# Designing an antibody Fv against a structural protein of Alphalipothrixvirus SFV1

The target is a viral structural protein from Alphalipothrixvirus SFV1, possibly a single domain of it: MSLSNYTIYLLKKYLDVEVKGNAINIYNFKRLSVEDLNGYVVITAFFEWGLIRKHYEKLIFIISNQNVTLDIHGMTLRFKGSVNIYSYGDYVTFVIYVYE

The starting Fv, numbered sequentially along each chain: VH: EVQLQQSGPELVQPGASVKISCKTSGYTITANYIHWVKQSHGKSLEWIGGINIFRLKTSYKQSFKDKATLTVDKSSSTAYMELNSLTSEDSAVYYCATTSTDYWGQGTLVTVSA VL: DILLTQSPAILSVSPGERVSFSCRASQSIYSALHWFQQRINGSPRLLIEYTSYQASGIPSRFSGSGSGTDFTLTINSVESEDIADYYCQQFYSKPITFGSGTKLEIK

Predicted complex (target, then binder):
Amino acid sequence: MSLSNYTIYLLKKYLDVEVKGNAINIYNFKRLSVEDLNGYVVITAFFEWGLIRKHYEKLIFIISNQNVTLDIHGMTLRFKGSVNIYSYGDYVTFVIYVYE
Amino acid sequence: EVQLQQSGPELVQPGASVKISCKTSGYTITANYIHWVKQSHGKSLEWIGGINIFRLKTSYKQSFKDKATLTVDKSSSTAYMELNSLTSEDSAVYYCATTSTDYWGQGTLVTVSA
Amino acid sequence: DILLTQSPAILSVSPGERVSFSCRASQSIYSALHWFQQRINGSPRLLIEYTSYQASGIPSRFSGSGSGTDFTLTINSVESEDIADYYCQQFYSKPITFGSGTKLEIK
């Protein structure tokens, strides 16, 4: 299963998003930070765009086993699933499966 | 304080073209997409199409594919809509709006004189 | 194209009354619906996003509910500044479509 329609709406509201099935491409990607915190993993993706004034956004995944908390612009969403991440320079791909 | 500033009113002859601008400014361009919407005299709103301002990918309502052309100048953060072959049925107020339609321009009145 | 039917065309109420606006979609749009206010000579103003979320700066008296095909905008206690036309908009599928609007009048 894929992310909920509301989660996709929020991603598209704040980021340049292209959805292809369970794969989500997000453009203007800058870097990825990964922290392993004693039984859970925090993954932060940073985005930056603009020519004259820079605009910044981030996505935060907090993962413990199959429990995923996704923070989009301060709004948190929770699901059970898996997240695989692939970076391609100026964009990042999240392959997300929702189990329930 | 996101602002969408549109170009001023246009009075044009039938058969002419008009190009409306929509310049974005303020703290946040929360979206990478600009919508264009038509509102005819005292009537409801009609979506014309939209454009991704970074990748320049367009989408049009079928009835507007041959009427409207959407472009963007990224260096000035300005979106444009060109309307061609104007008729009296094109007389309306035209709006630009951000991705989630949370911010709208002030509107541009286009009047096509008979 | 997804048709949005708003009813009634005109609502006339007294200040302080509760009023509800109806929007019905011709097919399920899940919760992909926005509500807009348009005052005379004004641009549309987003009131409620994604069925039930108040937009930034919108007074708490405005609320939204529904899902699927039936949606409601409610003003819990109408104020004179609420005189306007109200539109629903679906963004579930392209082309994006709007309802025909409901005019709110204050007695």

All structures and outcomes here were predicted by computer, and none was measured in an assay.

## 1. Light Tyr50→Trp and Phe91→Gly

Light Tyr50→Trp in CDR-L2 and Phe91→Gly in CDR-L3 were together expected to reduce affinity greatly relative to the reference, the best design so far. Both original rings lay against target Tyr9, and light Tyr50 also contacted target Tyr6 and hydrogen-bonded to its backbone. The mutant could not be placed reliably on the target. Enlarging one ring while deleting the other may have spoiled the fit around Tyr9. The starting design remained the reference.

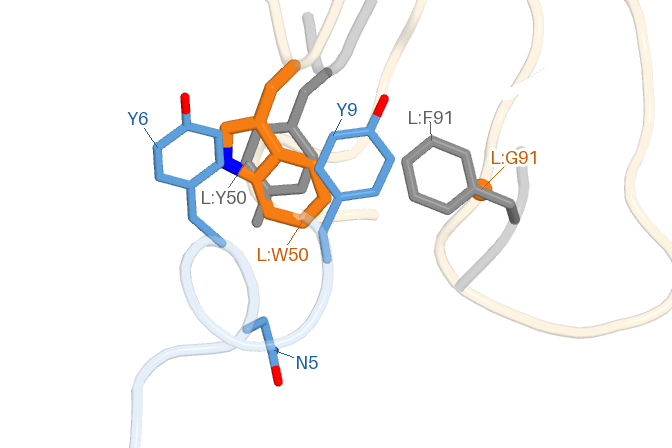
Light Tyr50→Trp and Phe91→Gly with target Asn5, Tyr6 and Tyr9, showing old side chains in gray, new ones in orange and target residues in blue. Here and below, any dashes link polar atoms that lie close in one sampled model; the text goes by what most predictions agree on, which may be fewer bonds.

## 2. Heavy Thr28→Ser

Heavy Thr28→Ser, in CDR-H1, left predicted affinity essentially unchanged. Both residues only grazed target His55, so the methyl group that distinguishes threonine probably contributed little. The change was not kept.

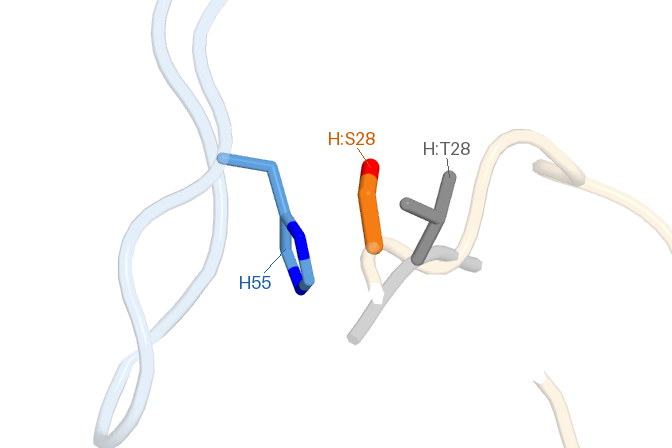
Heavy Thr28→Ser beside target His55.

## 3. Light Glu49→Tyr

The predicted effect of light Glu49→Tyr, a framework change, was strongly negative. Glutamate had hydrogen-bonded to target Tyr9 and formed a salt bridge with target Lys13, both in a helix. With tyrosine, the binding arrangement became uncertain. A bulky neutral ring cannot replace that charge pairing, which likely explained the loss. Glutamate stayed.

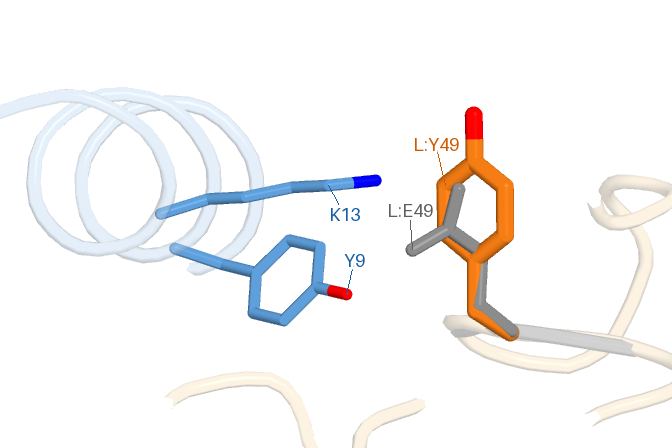
Light Glu49→Tyr, overlaid on the earlier design's pose, with target Tyr9 and Lys13.

## 4. Heavy Thr30→Pro and Thr99→Tyr

Heavy Thr30→Pro in CDR-H1, combined with Thr99→Tyr in CDR-H3, was expected to enhance affinity. Thr99 had scarcely reached target Lys12, whereas tyrosine packed against target Tyr9, Lys12 and Lys13. An aromatic ring suits such a surface because it can lie along the hydrocarbon stems of lysines. Pro30, like the threonine before it, stayed at the margin near Lys13.

Heavy Tyr27 also gained contact with target Arg53, and light Tyr50 with target Asn5. The new ring was the more visible contributor, but proline may have helped by shaping its loop. Both changes entered the reference.

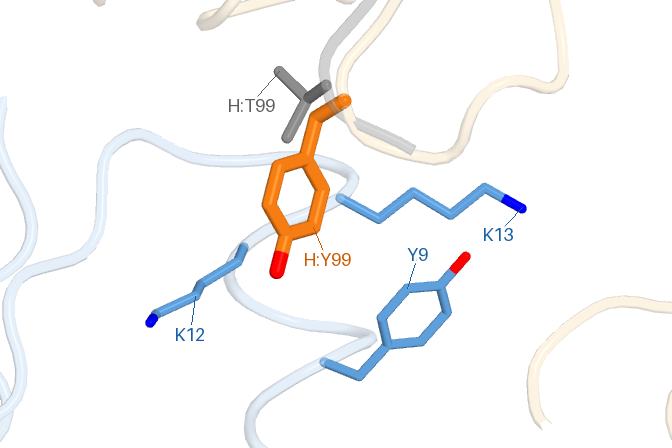
Heavy Thr99→Tyr with target Tyr9, Lys12 and Lys13.

## 5. Heavy Tyr27→Gln and light Tyr50→Phe

Pairing heavy Tyr27→Gln in CDR-H1 with light Tyr50→Phe had a neutral predicted effect. Heavy position 27 traded target Arg53 for His55, and heavy Pro30 settled against target Trp49. Light Phe50 lost the hydrogen bond to the backbone of target Tyr6 but still packed against Asn5, Tyr6 and Tyr9. This suggested that the ring mattered more than its hydroxyl, although the paired changes could have offset each other. Neither was adopted.

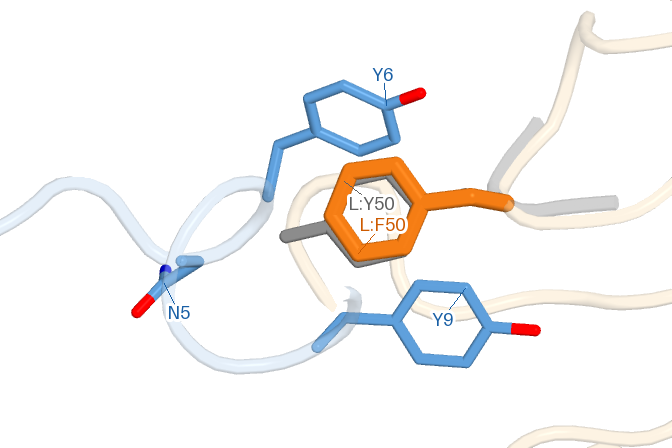
Light Tyr50→Phe with target Asn5, Tyr6 and Tyr9.

## 6. Light Tyr53→Ser

With light Tyr53→Ser in CDR-L2, expected affinity held level. Serine gave up the packing against target Tyr6, and light Tyr50 lost touch with target Asn5. Those contacts were apparently dispensable, and the reference stood.

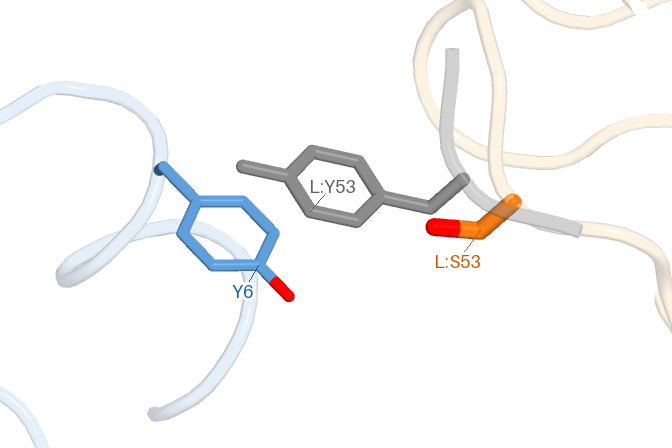
Light Tyr53→Ser near target Tyr6.

## 7. Heavy Phe54→Asn

Heavy Phe54→Asn, in CDR-H2, was expected to enhance affinity. Phenylalanine had rested against target Trp49. Asparagine instead hydrogen-bonded to target Asp16, a strand residue already engaged by heavy Asn52 and Arg55. A small amide able to donate to that carboxylate seemed to suit the site better than a hydrophobic ring, even though light Tyr50 lost its contact with target Asn5. This mutant became the reference.

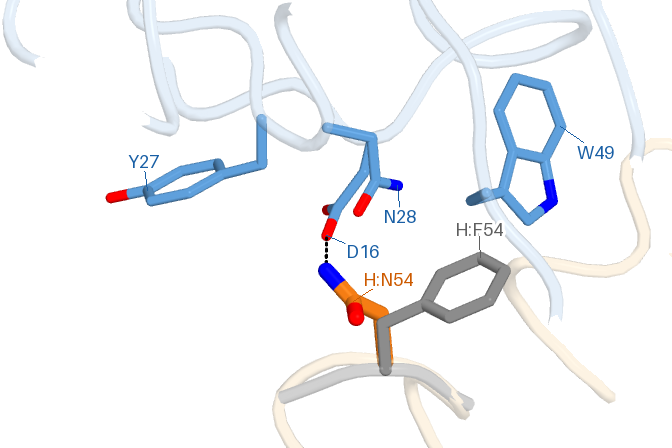
Heavy Phe54→Asn with target Asp16, Tyr27, Asn28 and Trp49.

## 8. Heavy Ile53→Leu and light Tyr30→Asp

For heavy Ile53→Leu in CDR-H2 with light Tyr30→Asp in CDR-L1, the predicted effect was positive. Light Tyr30 had only brushed target Asn5, while aspartate formed a hydrogen bond with it, a natural pairing of carboxylate and amide. Neither residue at heavy 53 made a lasting target contact, but neighboring Asn54 now packed against target Asp16. Leucine may therefore have adjusted the loop, and the gain could not be assigned to one change. Both were carried forward.

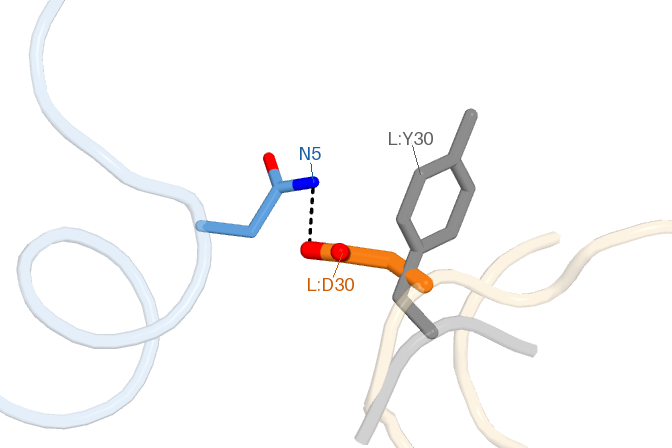
Light Tyr30→Asp beside target Asn5.

## 9. Heavy Ile29→Leu and Asn32→Tyr

Heavy Ile29→Leu and Asn32→Tyr, both in CDR-H1, made little difference to predicted affinity. Asn32 had been at the fringe of target Leu15 and Asp16. Tyrosine packed against Tyr14, Leu15, Asp16 and Trp49 and hydrogen-bonded to Asn28, all on the target, while heavy Leu29 just reached Trp49. The contacts did not explain why this broader footprint brought no gain. The pair was set aside.

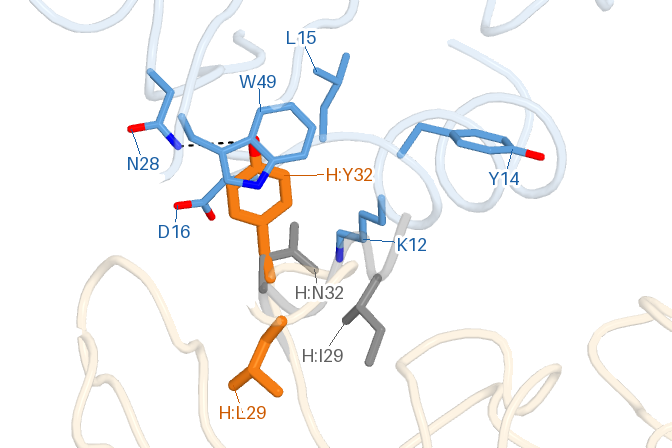
Heavy Ile29→Leu and Asn32→Tyr with target Lys12, Tyr14, Leu15, Asp16, Asn28 and Trp49.

## 10. Heavy Arg55→Ser and light Tyr50→Phe

Heavy Arg55→Ser in CDR-H2, together with light Tyr50→Phe, was expected to reduce affinity sharply. Arginine had formed a salt bridge with target Asp16 and packed against it and target Tyr27. Serine, short and uncharged, held neither, and heavy Asn54 lost its packing on Asp16. Light Phe50 kept its ring contacts without the backbone hydrogen bond, as in mutant 5, where it had been tolerated. Losing arginine was thus the likelier cause. The reference was retained.

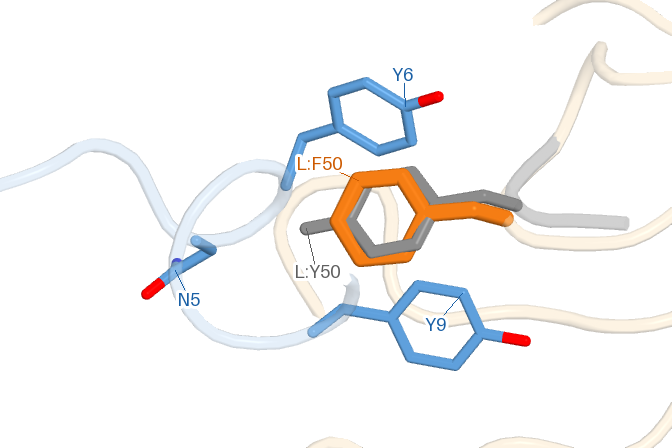
Light Tyr50→Phe with target Asn5, Tyr6 and Tyr9.

## 11. Heavy Tyr99→Arg and light Tyr92→Met

A large negative effect was predicted for heavy Tyr99→Arg with light Tyr92→Met in CDR-L3. Arginine contacted target Lys12 and hydrogen-bonded to its backbone, but abandoned Tyr9 and Lys13, and heavy Asn54 no longer packed on target Asp16. Light position 92 stayed at the edge of target Asn5. Exchanging a ring for a positive charge near lysines was a plausible cause, though methionine could have contributed. Both changes were dropped.

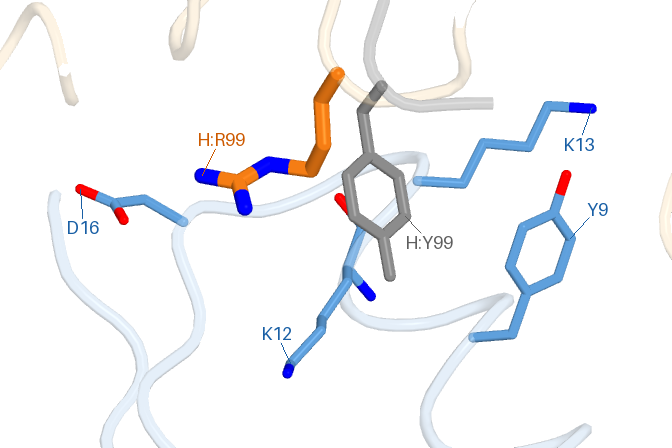
Heavy Tyr99→Arg with target Tyr9, Lys12, Lys13 and Asp16.

## 12. Heavy Arg55→Met and Tyr99→Trp

Combining heavy Arg55→Met with Tyr99→Trp was expected to reduce affinity greatly. Tryptophan preserved the packing against target Tyr9, Lys12 and Lys13. Methionine, long but uncharged, lost hold of target Asp16 and Tyr27, and the hydrogen bonds from heavy Asn52 and Asn54 to Asp16 vanished too. New contacts, heavy Pro30 against Asp16 and a salt bridge from heavy Asp102 to Lys13, did not compensate. Arg55 appeared to anchor the polar network around Asp16, and the reference stood.

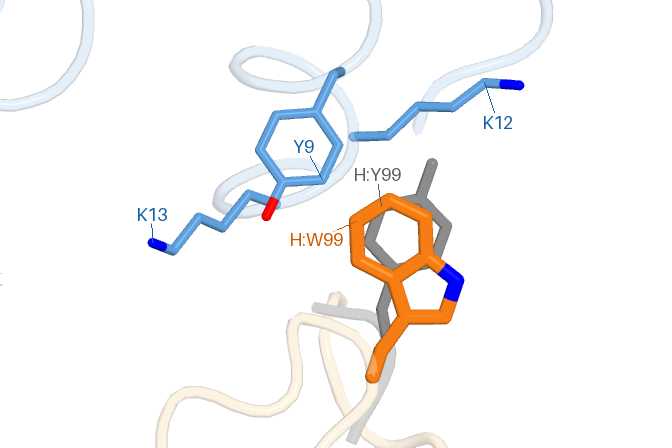
Heavy Tyr99→Trp with target Tyr9, Lys12 and Lys13.

## 13. Light Glu49→Arg and Tyr92→Leu

The predicted effect of light Glu49→Arg with Tyr92→Leu was strongly negative. Arginine put a positive charge next to target Lys13, where glutamate had supplied a salt bridge, and it lost the interactions with target Tyr9. Heavy Tyr99 also parted from Tyr9, although heavy Asp102 paired with Lys13. Light Leu92, like tyrosine, only skimmed target Asn5. Together with mutant 3, this pointed to a need for negative charge at light 49. Neither change was kept.

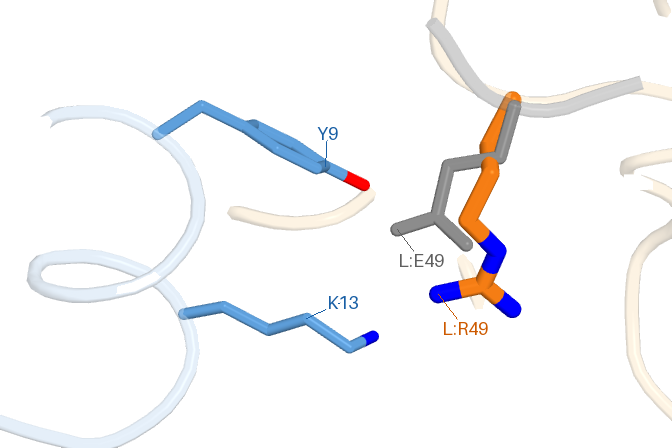
Light Glu49→Arg with target Tyr9 and Lys13.

## 14. Heavy Ser100→Ala

Heavy Ser100→Ala, in CDR-H3, was predicted to leave affinity about where it was. Serine had packed against target Tyr9 and Lys13, and alanine retained only Lys13. The hydroxyl seemed to add little, but with no gain from removing it, serine stayed.

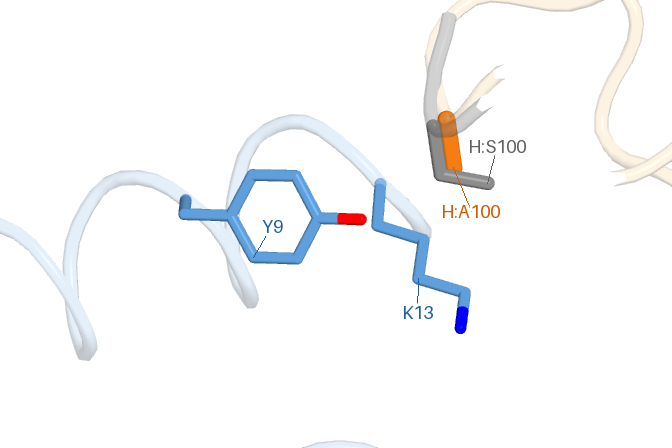
Heavy Ser100→Ala with target Tyr9 and Lys13.

## 15. Heavy Tyr27→Leu and light Tyr50→Arg

Heavy Tyr27→Leu plus light Tyr50→Arg was expected to reduce affinity. Leucine lost the packing against target Arg53 and the backbone hydrogen bond to target His55. Light Arg50 hydrogen-bonded to target Tyr6 and packed against Tyr6, Tyr9 and Leu10, but brought its charge close to Lys13.

Hydrogen bonds appeared elsewhere, including one from light His34 to target Tyr9, while light Asp30 lost its bond to target Asn5. Charge repulsion and the lost CDR-H1 contacts could each have mattered. The pair was discarded.

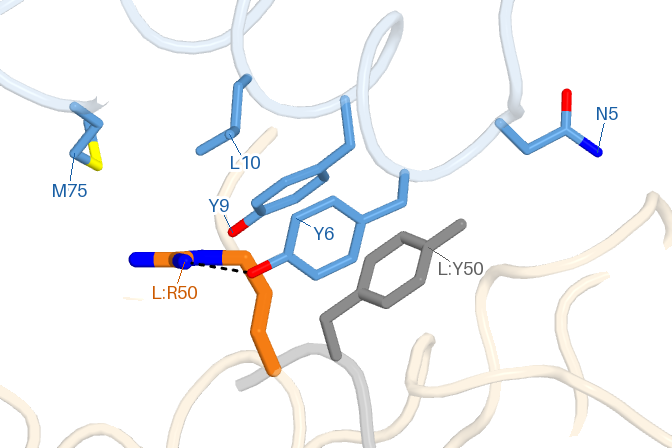
Light Tyr50→Arg with target Asn5, Tyr6, Tyr9, Leu10 and Met75.

## 16. Heavy Pro30→Leu and Tyr99→Gly

With heavy Pro30→Leu and Tyr99→Gly, a steep fall in affinity was predicted. Glycine, having no side chain, gave up the packing against target Tyr9, Lys12 and Lys13, and heavy Asn54 lost its packing on target Asp16. Heavy position 30 merely shifted a glancing contact from target Tyr14 to Trp49. The missing ring was the most direct explanation, though removing proline may also have loosened CDR-H1. The reference was unchanged.

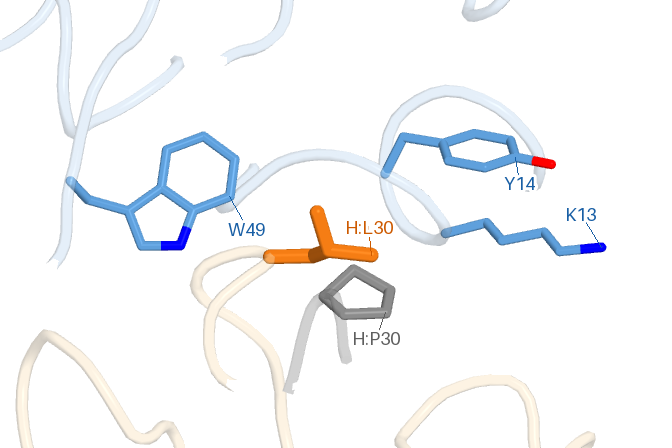
Heavy Pro30→Leu with target Lys13, Tyr14 and Trp49.

## 17. Light Phe91→Trp and Tyr92→Ser

Light Phe91→Trp and Tyr92→Ser, adjacent in CDR-L3, had a strongly negative predicted effect. Tryptophan still lay against target Tyr9, serine lost only a faint contact with target Asn5, and heavy Pro30 gained contact with target Asp16. These small differences did not account for so large a loss. Crowding by tryptophan or a structural role for Tyr92 remained possibilities. Neither change was adopted.

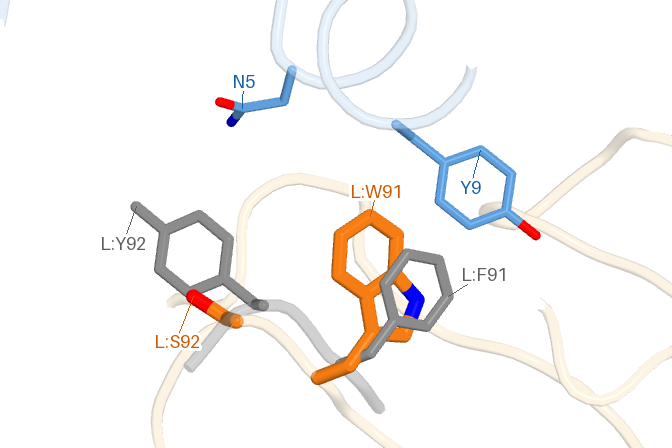
Light Phe91→Trp and Tyr92→Ser with target Asn5 and Tyr9.

## 18. Heavy Pro30→Gln and Asn54→Arg

Heavy Pro30→Gln with Asn54→Arg was expected to reduce affinity markedly. Asn54 had hydrogen-bonded to target Asp16 and Asn28. Despite its complementary charge, arginine did not pair with Asp16 and instead lay against target Trp49, as phenylalanine once had. Heavy Gln30 packed against target Lys13, where proline had only grazed Tyr14. Position 54 seemed to prefer a short polar side chain, although losing proline may have shared the blame. The reference stood.

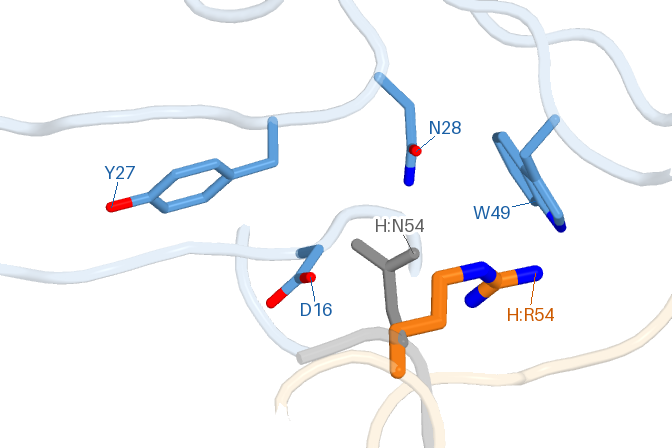
Heavy Asn54→Arg with target Asp16, Tyr27, Asn28 and Trp49.

## The best design

Mutant 8 was the best overall, carrying heavy Thr30→Pro, Ile53→Leu, Phe54→Asn and Thr99→Tyr, and light Tyr30→Asp. It was expected to bind far more strongly than the starting Fv, with moderate confidence in the modelled interface.

Its sequence: VH: EVQLQQSGPELVQPGASVKISCKTSGYTIPANYIHWVKQSHGKSLEWIGGINLNRLKTSYKQSFKDKATLTVDKSSSTAYMELNSLTSEDSAVYYCATYSTDYWGQGTLVTVSA VL: DILLTQSPAILSVSPGERVSFSCRASQSIDSALHWFQQRINGSPRLLIEYTSYQASGIPSRFSGSGSGTDFTLTINSVESEDIADYYCQQFYSKPITFGSGTKLEIK

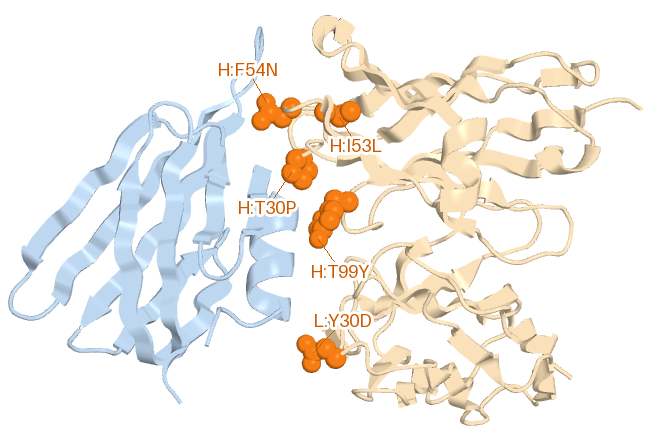
The final complex, with the target in pale blue, the binder in pale orange and side chains that differ from the start as orange spheres.

## What the predictions favored

On the target helix bearing Tyr6, Tyr9, Lys12 and Lys13, the predictions favored aromatic packing and a negative charge. Heavy Tyr99 and light Tyr50 and Phe91 supplied the rings, while light Glu49 engaged both Tyr9 and Lys13. Light Asp30 added a hydrogen bond to target Asn5, though it was only tested alongside heavy Leu53.

Around target Asp16, they favored hydrogen-bond donors and a positive charge: heavy Asn52, Asn54 and Arg55. Heavy Lys57 formed a further, untested salt bridge with target Glu18. Heavy 28 and 100 and light 53 tolerated smaller side chains.

The predictions argued against removing the charges at light 49 or heavy 55, placing arginine near the target's lysines, deleting the ring at heavy 99, or putting a large residue at heavy 54. Every mutant that replaced light Phe91, light Tyr92 or heavy Pro30 also fared much worse, but each carried another change, so the case for preserving those residues was less certain.